# Side-chain replacements in a minibinder against a glycine cleavage H protein

The target is probable glycine cleavage system H protein 3 from Sulfolobales.

Target sequence: MKISFFNFPDDLLYEPERHVWIKVEENKVVSVGMTDLGQYLAGKIFQVSVPRRVGERVNNRTILFSVESAKWIGKIRLQIEGEVVDINERVIKNPSIINEDPYGSWIIKVSVTDVDLVKRAFKNIQDCRSQFEEEANRIVSWKNSS

Starting binder: MLKELAEKYGFSIKPIGKDGIEYELYDGIHIVYIMRDGRILTNKEPSDETNRQLLEIAMVAMEELNLDEDILRVEPIN

Modelled complex:
């Protein structure tokens, strides 16, 4: 789906306040990345950190990853419980690829304890549409108000 | 310490302490609110350099307020 100038794929789940997308994959694996609107708000991303290693457990208190740009410093915690199974080294080595292709630039993959809990904890695009539209309109207005 | 840092970057700073606003800053161009929830609200989009200065000021402000917000970010006031 396109909302204003921003893309939000229909097959993803979202946490709109943290500007992340979640993809439910096979074998109870989820991928997590930053949305098109999120990367636009952040501007050029120059650092992404993942404090946990592959094989370590995570829960809703764990910093899954952090993102840094000139106008954004954020530690991302999500309602996800499971084990880290992959970290995208391309993103770690070159964080600005998130700005170029946010939906191709997954950051972390987690083998989750319960996929149904993930589907209940996060929103599809229909449930987020009005919130994303309001946020998109504010940021476009702000950039034009000089 | 916070006042000295803000003045170093050319901002006057005034404590507010209500409606979720902790500080108001002004540099002759930008009106800035440092919010209790980690948002940094501006009336005009700052340059990258100004954004980094505001993030540094906000981090010091959160530390002095004994707040541990996960996300600090520059956003529009409206």
């Amino acid at each position: 789906m396109k909302i204003s100038f921003f893309n939000f794929p229909d097959d993803l789940l979202y946490e709109p306040e943290r500007h992340v997308w979640i993809k439910v994959e096979e074998n109870k694996v989820v991928s997590v990345g930053m949305t098109d609107l999120g990367q636009y708000l952040a501007g050029k991303i120059f650092q992404v950190s993942v404090p946990r290693r592959v094989g370590e457990r995570v829960n809703n208190r764990t910093i899954l990853f952090s993102v840094e740009s000139a106008k954004w410093i954020g530690k991302i915690r999500l309602q996800i419980e499971g084990e880290v199974v992959d970290i995208n080294e391309r993103v770690i080595k070159n964080p600005s690829i998130i700005n170029e292709d946010p939906y191709g630039s997954w950051i972390i993959k987690v083998s989750v304890t319960d996929v149904d809990l993930v589907k209940r904890a996060f929103k599809n695009i229909q449930d987020c549409r009005s919130q994303f539209e309001e946020e998109a309109n504010r940021i476009v207005s702000w950039k034009n108000s000089s | 310490m916070l006042k000295e840092l803000a003045e170093k970057y050319g901002f006057s700073i005034k404590p507010i302490g209500k409606d979720g606003i902790e500080y108001e800053l002004y540099d002759g161009i930008h009106i800035v609110y440092i919010m209790r929830d980690g948002r940094i609200l501006t009336n005009k989009e700052p340059s990258d350099e100004t954004n980094r200065q505001l993030l540094e000021i906000a981090m010091v402000a959160m530390e002095e307020l004994n707040l541990d917000e996960d996300i600090l970010r520059v956003e529009p006031i409206n």

Every verdict on binding comes from a predicted interface, so structures and outcomes alike are computed, not measured.

## 1. N51Q and D70E

Binder Asn51 rests against target Ala70 and Lys71, while binder Asp70 forms salt bridges with target Lys75 and Arg77. Predicted affinity falls sharply, and the starting binder remains the parent. No reliable complex emerges. Each replacement adds just one methylene, so length may matter at one site or both.

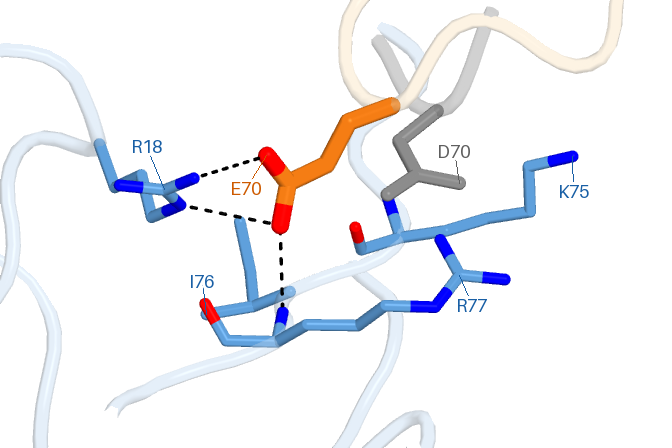
D70E, with the old side chain gray, the new one orange, and target Arg18, Lys75 and Arg77 blue. Throughout, dashed lines are the polar contacts of just the one model drawn; a bond that most other predictions lack is treated as absent in the text.

## 2. E69F and I71R

Binder Glu69 grazes target Lys75, and binder Ile71 touches target Arg18, Trp72 and Gly74. The mutant ranks lower. Its placement is uncertain, but an arginine near target Arg18 could be repelled.

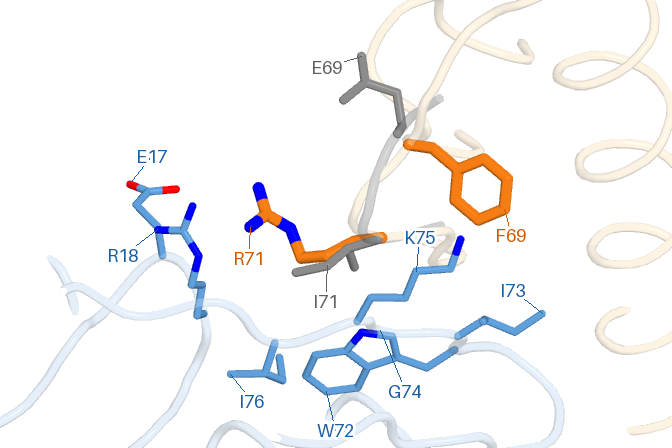
I71R and E69F near target Arg18, Trp72 and Lys75.

## 3. L55A, D70W and P76E

Besides the salt-bridging Asp70, this changes binder Leu55, against target Lys71 and Ile73, and binder Pro76, against target Ile139 and Trp142. Predicted binding is far weaker, with no dependable pose. Losing charge pairing and nonpolar packing together probably explains it.

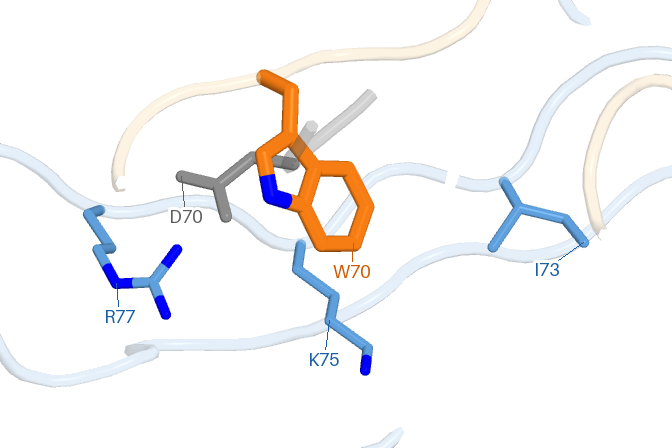
D70W beside target Ile73, Lys75 and Arg77.

## 4. E45D and V74Q

Binder Glu45 and Val74 both contact target Lys71 and Trp142, the glutamate pairing with the lysine's charge. The mutant ranks far lower and cannot be placed reliably. Aspartate may fall short, or glutamine may be too polar for valine's spot.

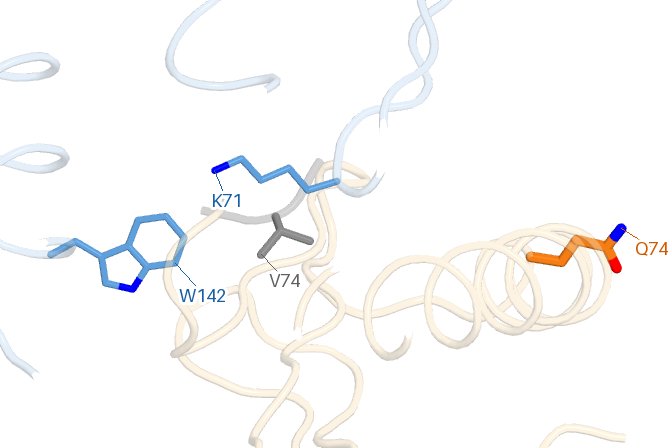
V74Q laid onto the parent's pose, with target Lys71 and Trp142.

## 5. T42I, E75I and P76L

All three sites adjoin target Trp142: Thr42 makes a backbone hydrogen bond, Glu75 brushes it, and Pro76 lies against it. Predicted affinity is essentially unchanged, and the parent stays. Leu76 still touches the tryptophan, while neither isoleucine holds a contact. New salt bridges from binder Asp68 and Asp70 may offset the one Glu45 loses.

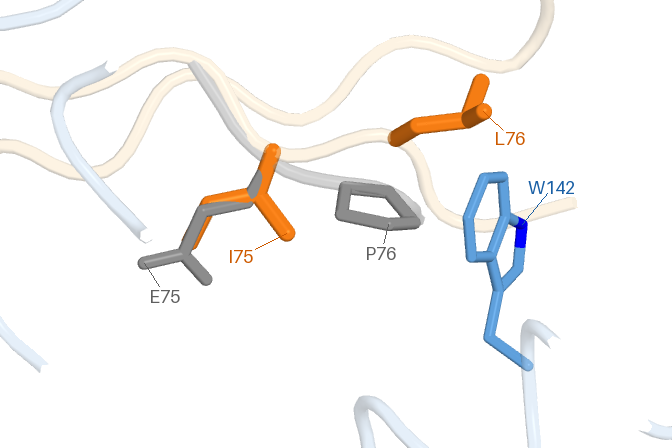
P76L and E75I by target Trp142, with the parent laid onto the new pose.

## 6. L72I and V74I

Binder Leu72 and Val74 pair backbone to backbone with target Ile73 and Lys71, respectively. Predicted affinity rises, making this the new parent. Both bonds persist, and binder Glu45 gains a backbone hydrogen bond to target Ser146. Beta-branched isoleucine suits strands, so it may steady position 72 while adding packing bulk at 74.

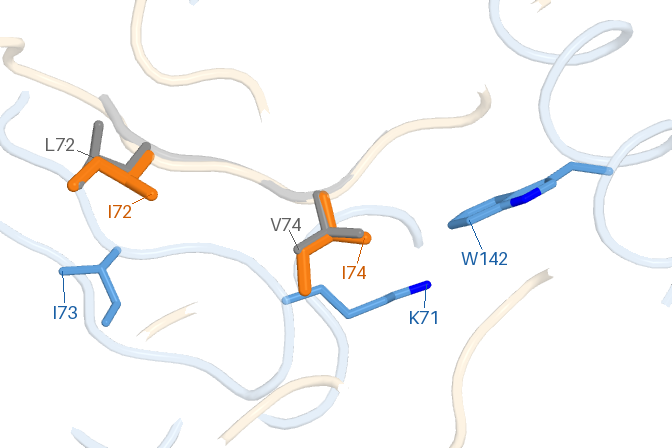
V74I and L72I opposite target Lys71, Ile73 and Trp142.

## 7. E45Y, L55P and D70S

Binder Glu45 now bridges target Lys71 and Lys143; Leu55 covers target Ile73, and Asp70 pairs with target Arg77. The ranking drops steeply, and no trustworthy pose results. Two acids are gone, and proline probably disrupts the binder's second helix.

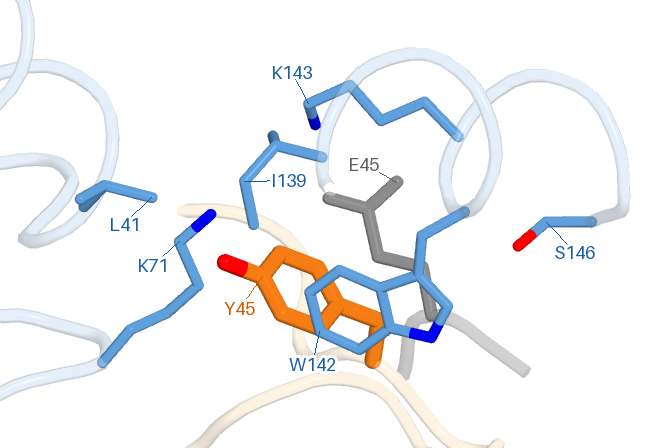
E45Y laid onto the parent's pose, near target Lys71, Trp142 and Lys143.

## 8. L55W and D70Q

Binder Leu55 meets target Lys71 and Ile73, and binder Asp70 meets target Lys75 and Arg77. These replacements are predicted to weaken binding greatly. The geometry is unresolved, though tryptophan may be too bulky here.

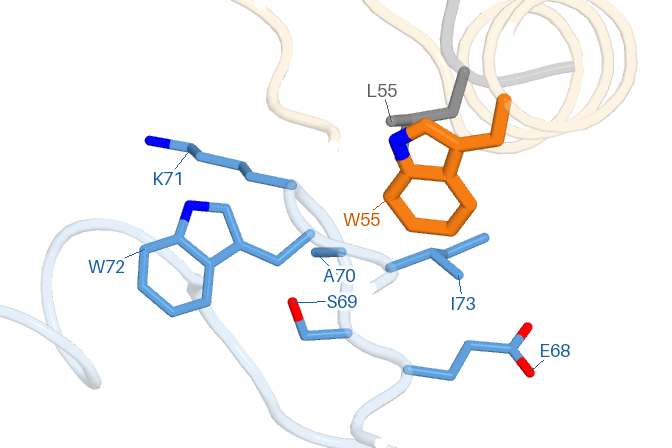
L55W beside target Glu68, Lys71 and Ile73.

## 9. N51Q and N78Y

Binder Asn51 contacts target Lys71, while the terminal Asn78 scarcely reaches target Arg138. Predicted affinity falls. Gln51 keeps its contact and Tyr78 gains a backbone hydrogen bond to that arginine. Losses elsewhere may outweigh this: binder Pro76 leaves target Arg138, and binder Glu45 releases target Ser146.

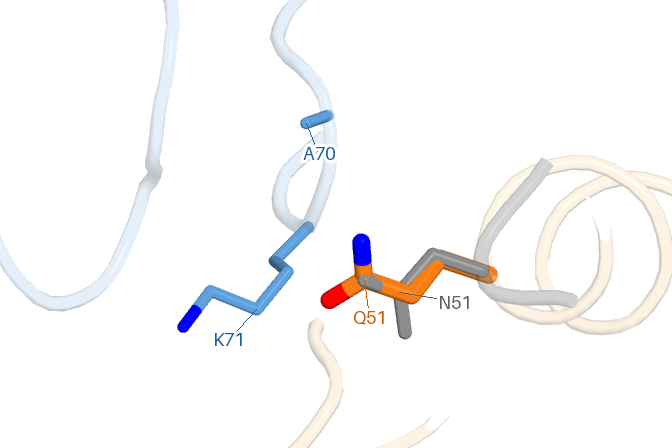
N51Q next to target Ala70 and Lys71.

## 10. L41R, L55I and P76V

Binder Leu41 has no lasting contact, Leu55 touches target Lys71 and Ile73, and Pro76 nestles against target Arg138, Ile139 and Trp142. This mutant ranks below the parent. Arg41 stays unengaged and Ile55 keeps both partners, but Val76 reaches only the tryptophan, suggesting a poorer fit to the target helix.

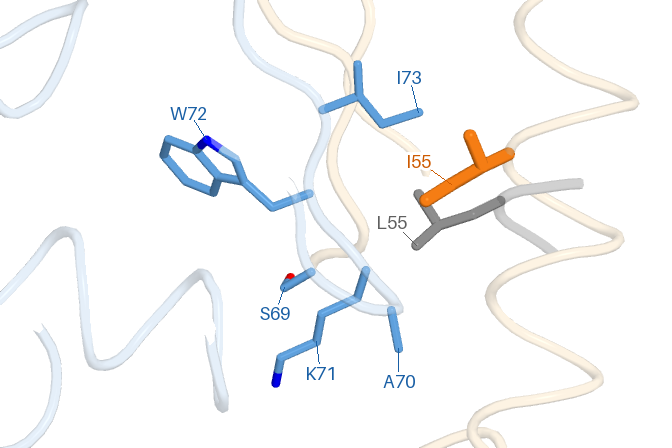
L55I near target Lys71 and Ile73.

## 11. D68E, I72K and P76V

Binder Asp68 pairs with target Lys75, Ile72 bonds to target Ile73, and Pro76 leans on the target helix. Predicted affinity plunges. Without a credible pose the cause is unclear, though lysine may support the strand less well than isoleucine.

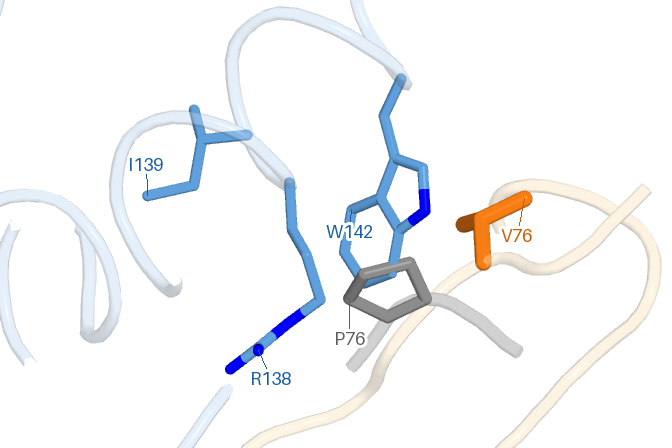
P76V with target Arg138, Ile139 and Trp142.

## 12. L55V and D70Q

Binder Leu55 lies over target Lys71 and Ile73, and Asp70 balances the charge of target Arg77. The mutant ranks lower. Val55 retains its partners and Gln70 hydrogen-bonds to target Arg18 and the Arg77 backbone, but neutral bonds apparently cannot replace the lost salt bridges at binder positions 68 and 70. Mutant 8 differs only at 55, so valine is better tolerated there than tryptophan.

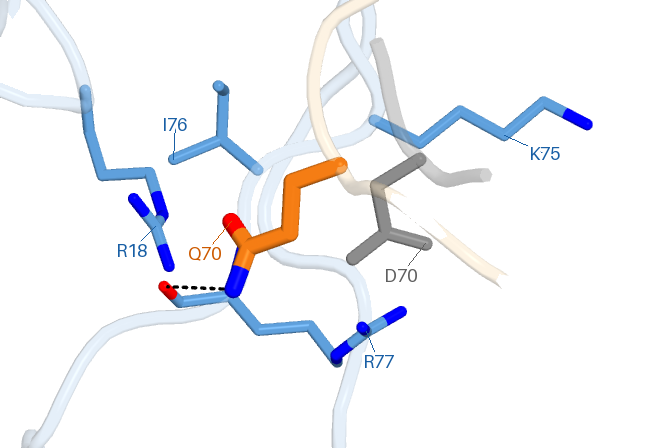
D70Q among target Arg18, Lys75 and Arg77.

## 13. I29K, D68E and I71L

Binder Ile29 has no stable partner, Asp68 bridges to target Lys75, and Ile71 touches target Trp72 and Gly74. The combination is predicted to strengthen binding and becomes the parent. Leu71 now meets target Gly74 and Ile76, while Lys29 and Glu68 hold no contact. Leucine may fit better, but the contacts do not clearly explain the gain.

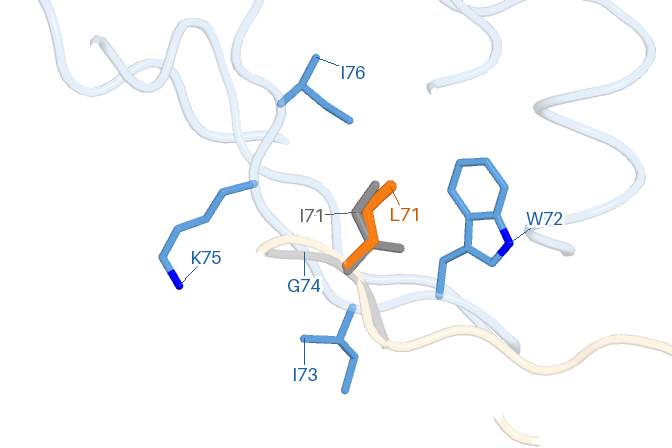
I71L along target Trp72, Gly74 and Ile76.

## 14. L71Y, I72D and N78Q

Binder Leu71 and Ile72 line the target strand, and Asn78 has a backbone hydrogen bond to target Arg138. A large fall in predicted affinity follows, leaving no reliable model. Aspartate forms strands poorly and may undo the pairing; tyrosine may also crowd it.

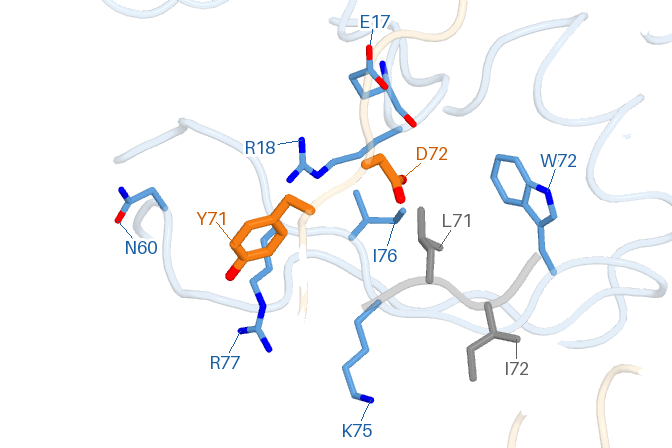
I72D and L71Y laid onto the parent's pose, near target Arg18, Trp72 and Ile76.

## 15. P76V and I77L

Binder Pro76 contacts target Ile139 and Trp142, whereas Ile77 has no steady partner. Predicted binding weakens. Val76 only skims the tryptophan, and binder Glu45 loses target Lys143 and Ser146, suggesting a looser hold on the helix.

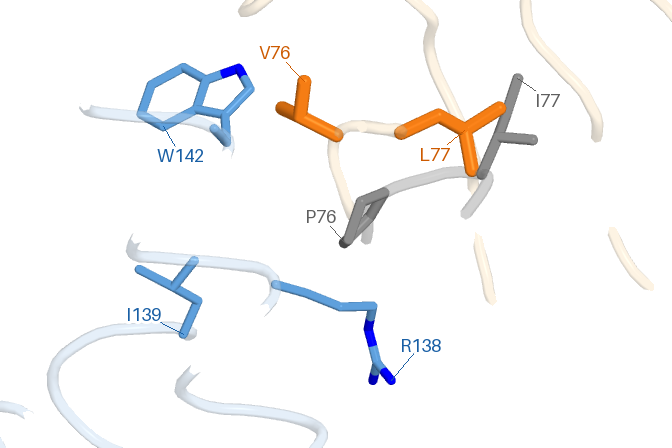
P76V and I77L near target Ile139 and Trp142.

## 16. L71I and P76V

Binder Leu71 sits on target Gly74 and Ile76, and Pro76 on target Ile139 and Trp142. The ranking falls. The binder shifts, with Ile71 touching target Arg18, Trp72 and Ile76, and Val76 only Trp142. Salt bridges form elsewhere but seemingly do not repay the two that binder Glu45 loses.

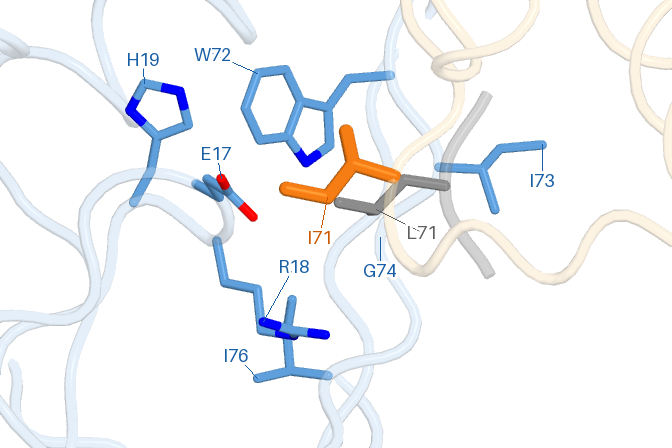
L71I with target Arg18, Trp72 and Ile76.

## 17. N51E, P76V and I77L

This repeats mutant 15 and also replaces binder Asn51, which touches target Lys71. It too ranks below the parent. Glu51 forms a salt bridge with that lysine, yet Val76 misses target Ile139 and binder Glu45 again loses target Lys143 and Ser146, probably the greater cost.

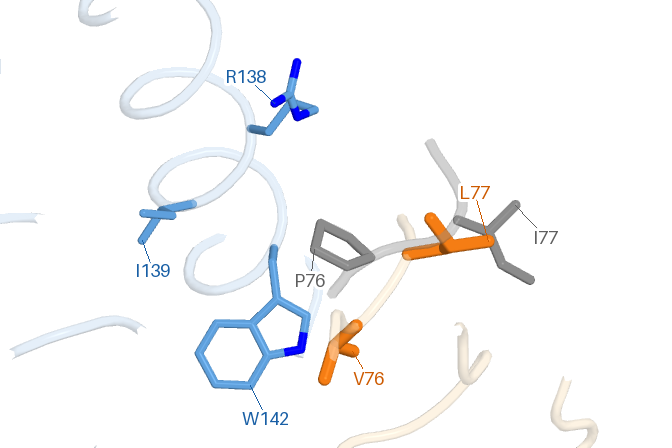
P76V and I77L beside target Arg138, Ile139 and Trp142.

## 18. S12K and L55K

Binder Ser12 makes no lasting contact, while Leu55 rests on target Lys71 and Ile73. Predicted affinity rises, and both replacements carry forward. Lys12 stays unengaged. Lys55 keeps target Ile73, adding a salt bridge to target Glu68 and a hydrogen bond to the target's Ser69 backbone. Its hydrocarbon stem probably stands in for leucine while its charged tip finds polar partners.

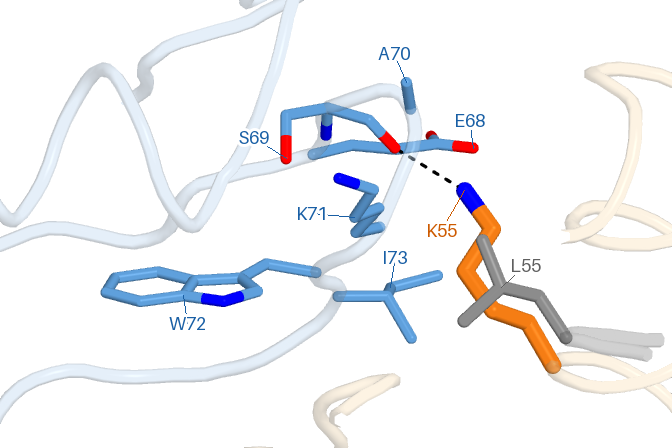
L55K with target Glu68, Ser69 and Ile73.

## 19. T42V, Q53E and K55L

Binder Thr42 grazes target Trp142, Gln53 has no regular partner, and Lys55 engages target Glu68, Ser69 and Ile73. The mutant ranks lower. Val42 and Glu53 add no contacts, Leu55 gives up the polar bonds, and binder Glu45 loses target Lys71. This supports a role for Lys55 without isolating it.

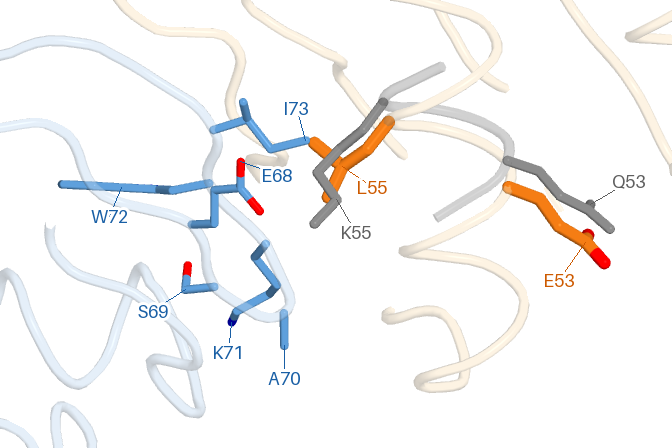
K55L and Q53E, with target Glu68, Ser69 and Ile73.

## What this target wants from a binder

The best design is mutant 18, which ranks far above the start and carries S12K, I29K, L55K, D68E, I71L, L72I and V74I.

Final binder: MLKELAEKYGFKIKPIGKDGIEYELYDGKHIVYIMRDGRILTNKEPSDETNRQLKEIAMVAMEELNLEEDLIRIEPIN

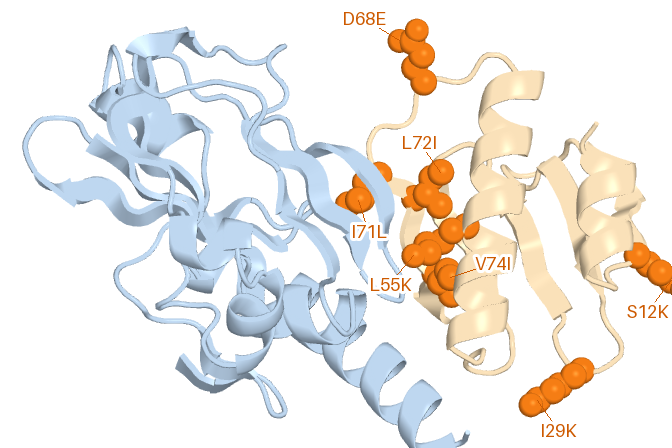
The final complex, with the target pale blue, the binder pale orange and side chains that differ from the start as orange spheres.

The predictions favor a binder segment that pairs its backbone with target Lys71, Ile73 and Lys75, carrying aliphatic side chains: leucine at binder position 71 and isoleucine at 72 and 74. Complementary charges surround it, with binder Asp70 facing target Arg77, Glu45 reaching target Lys71 and Lys143, and Lys55 crossing target Ile73 to target Glu68. Binder Pro76 suits the target helix at Ile139 and Trp142, although one mutant with leucine there holds level.

Every mutant that replaces binder Glu45 or Asp70, or puts valine at 76, ranks lower. The predictions also disfavor charge at 71 or 72, glutamine at 74, and alanine, proline or tryptophan at 55. Because the replacements come in groups, these single-position preferences remain inferences.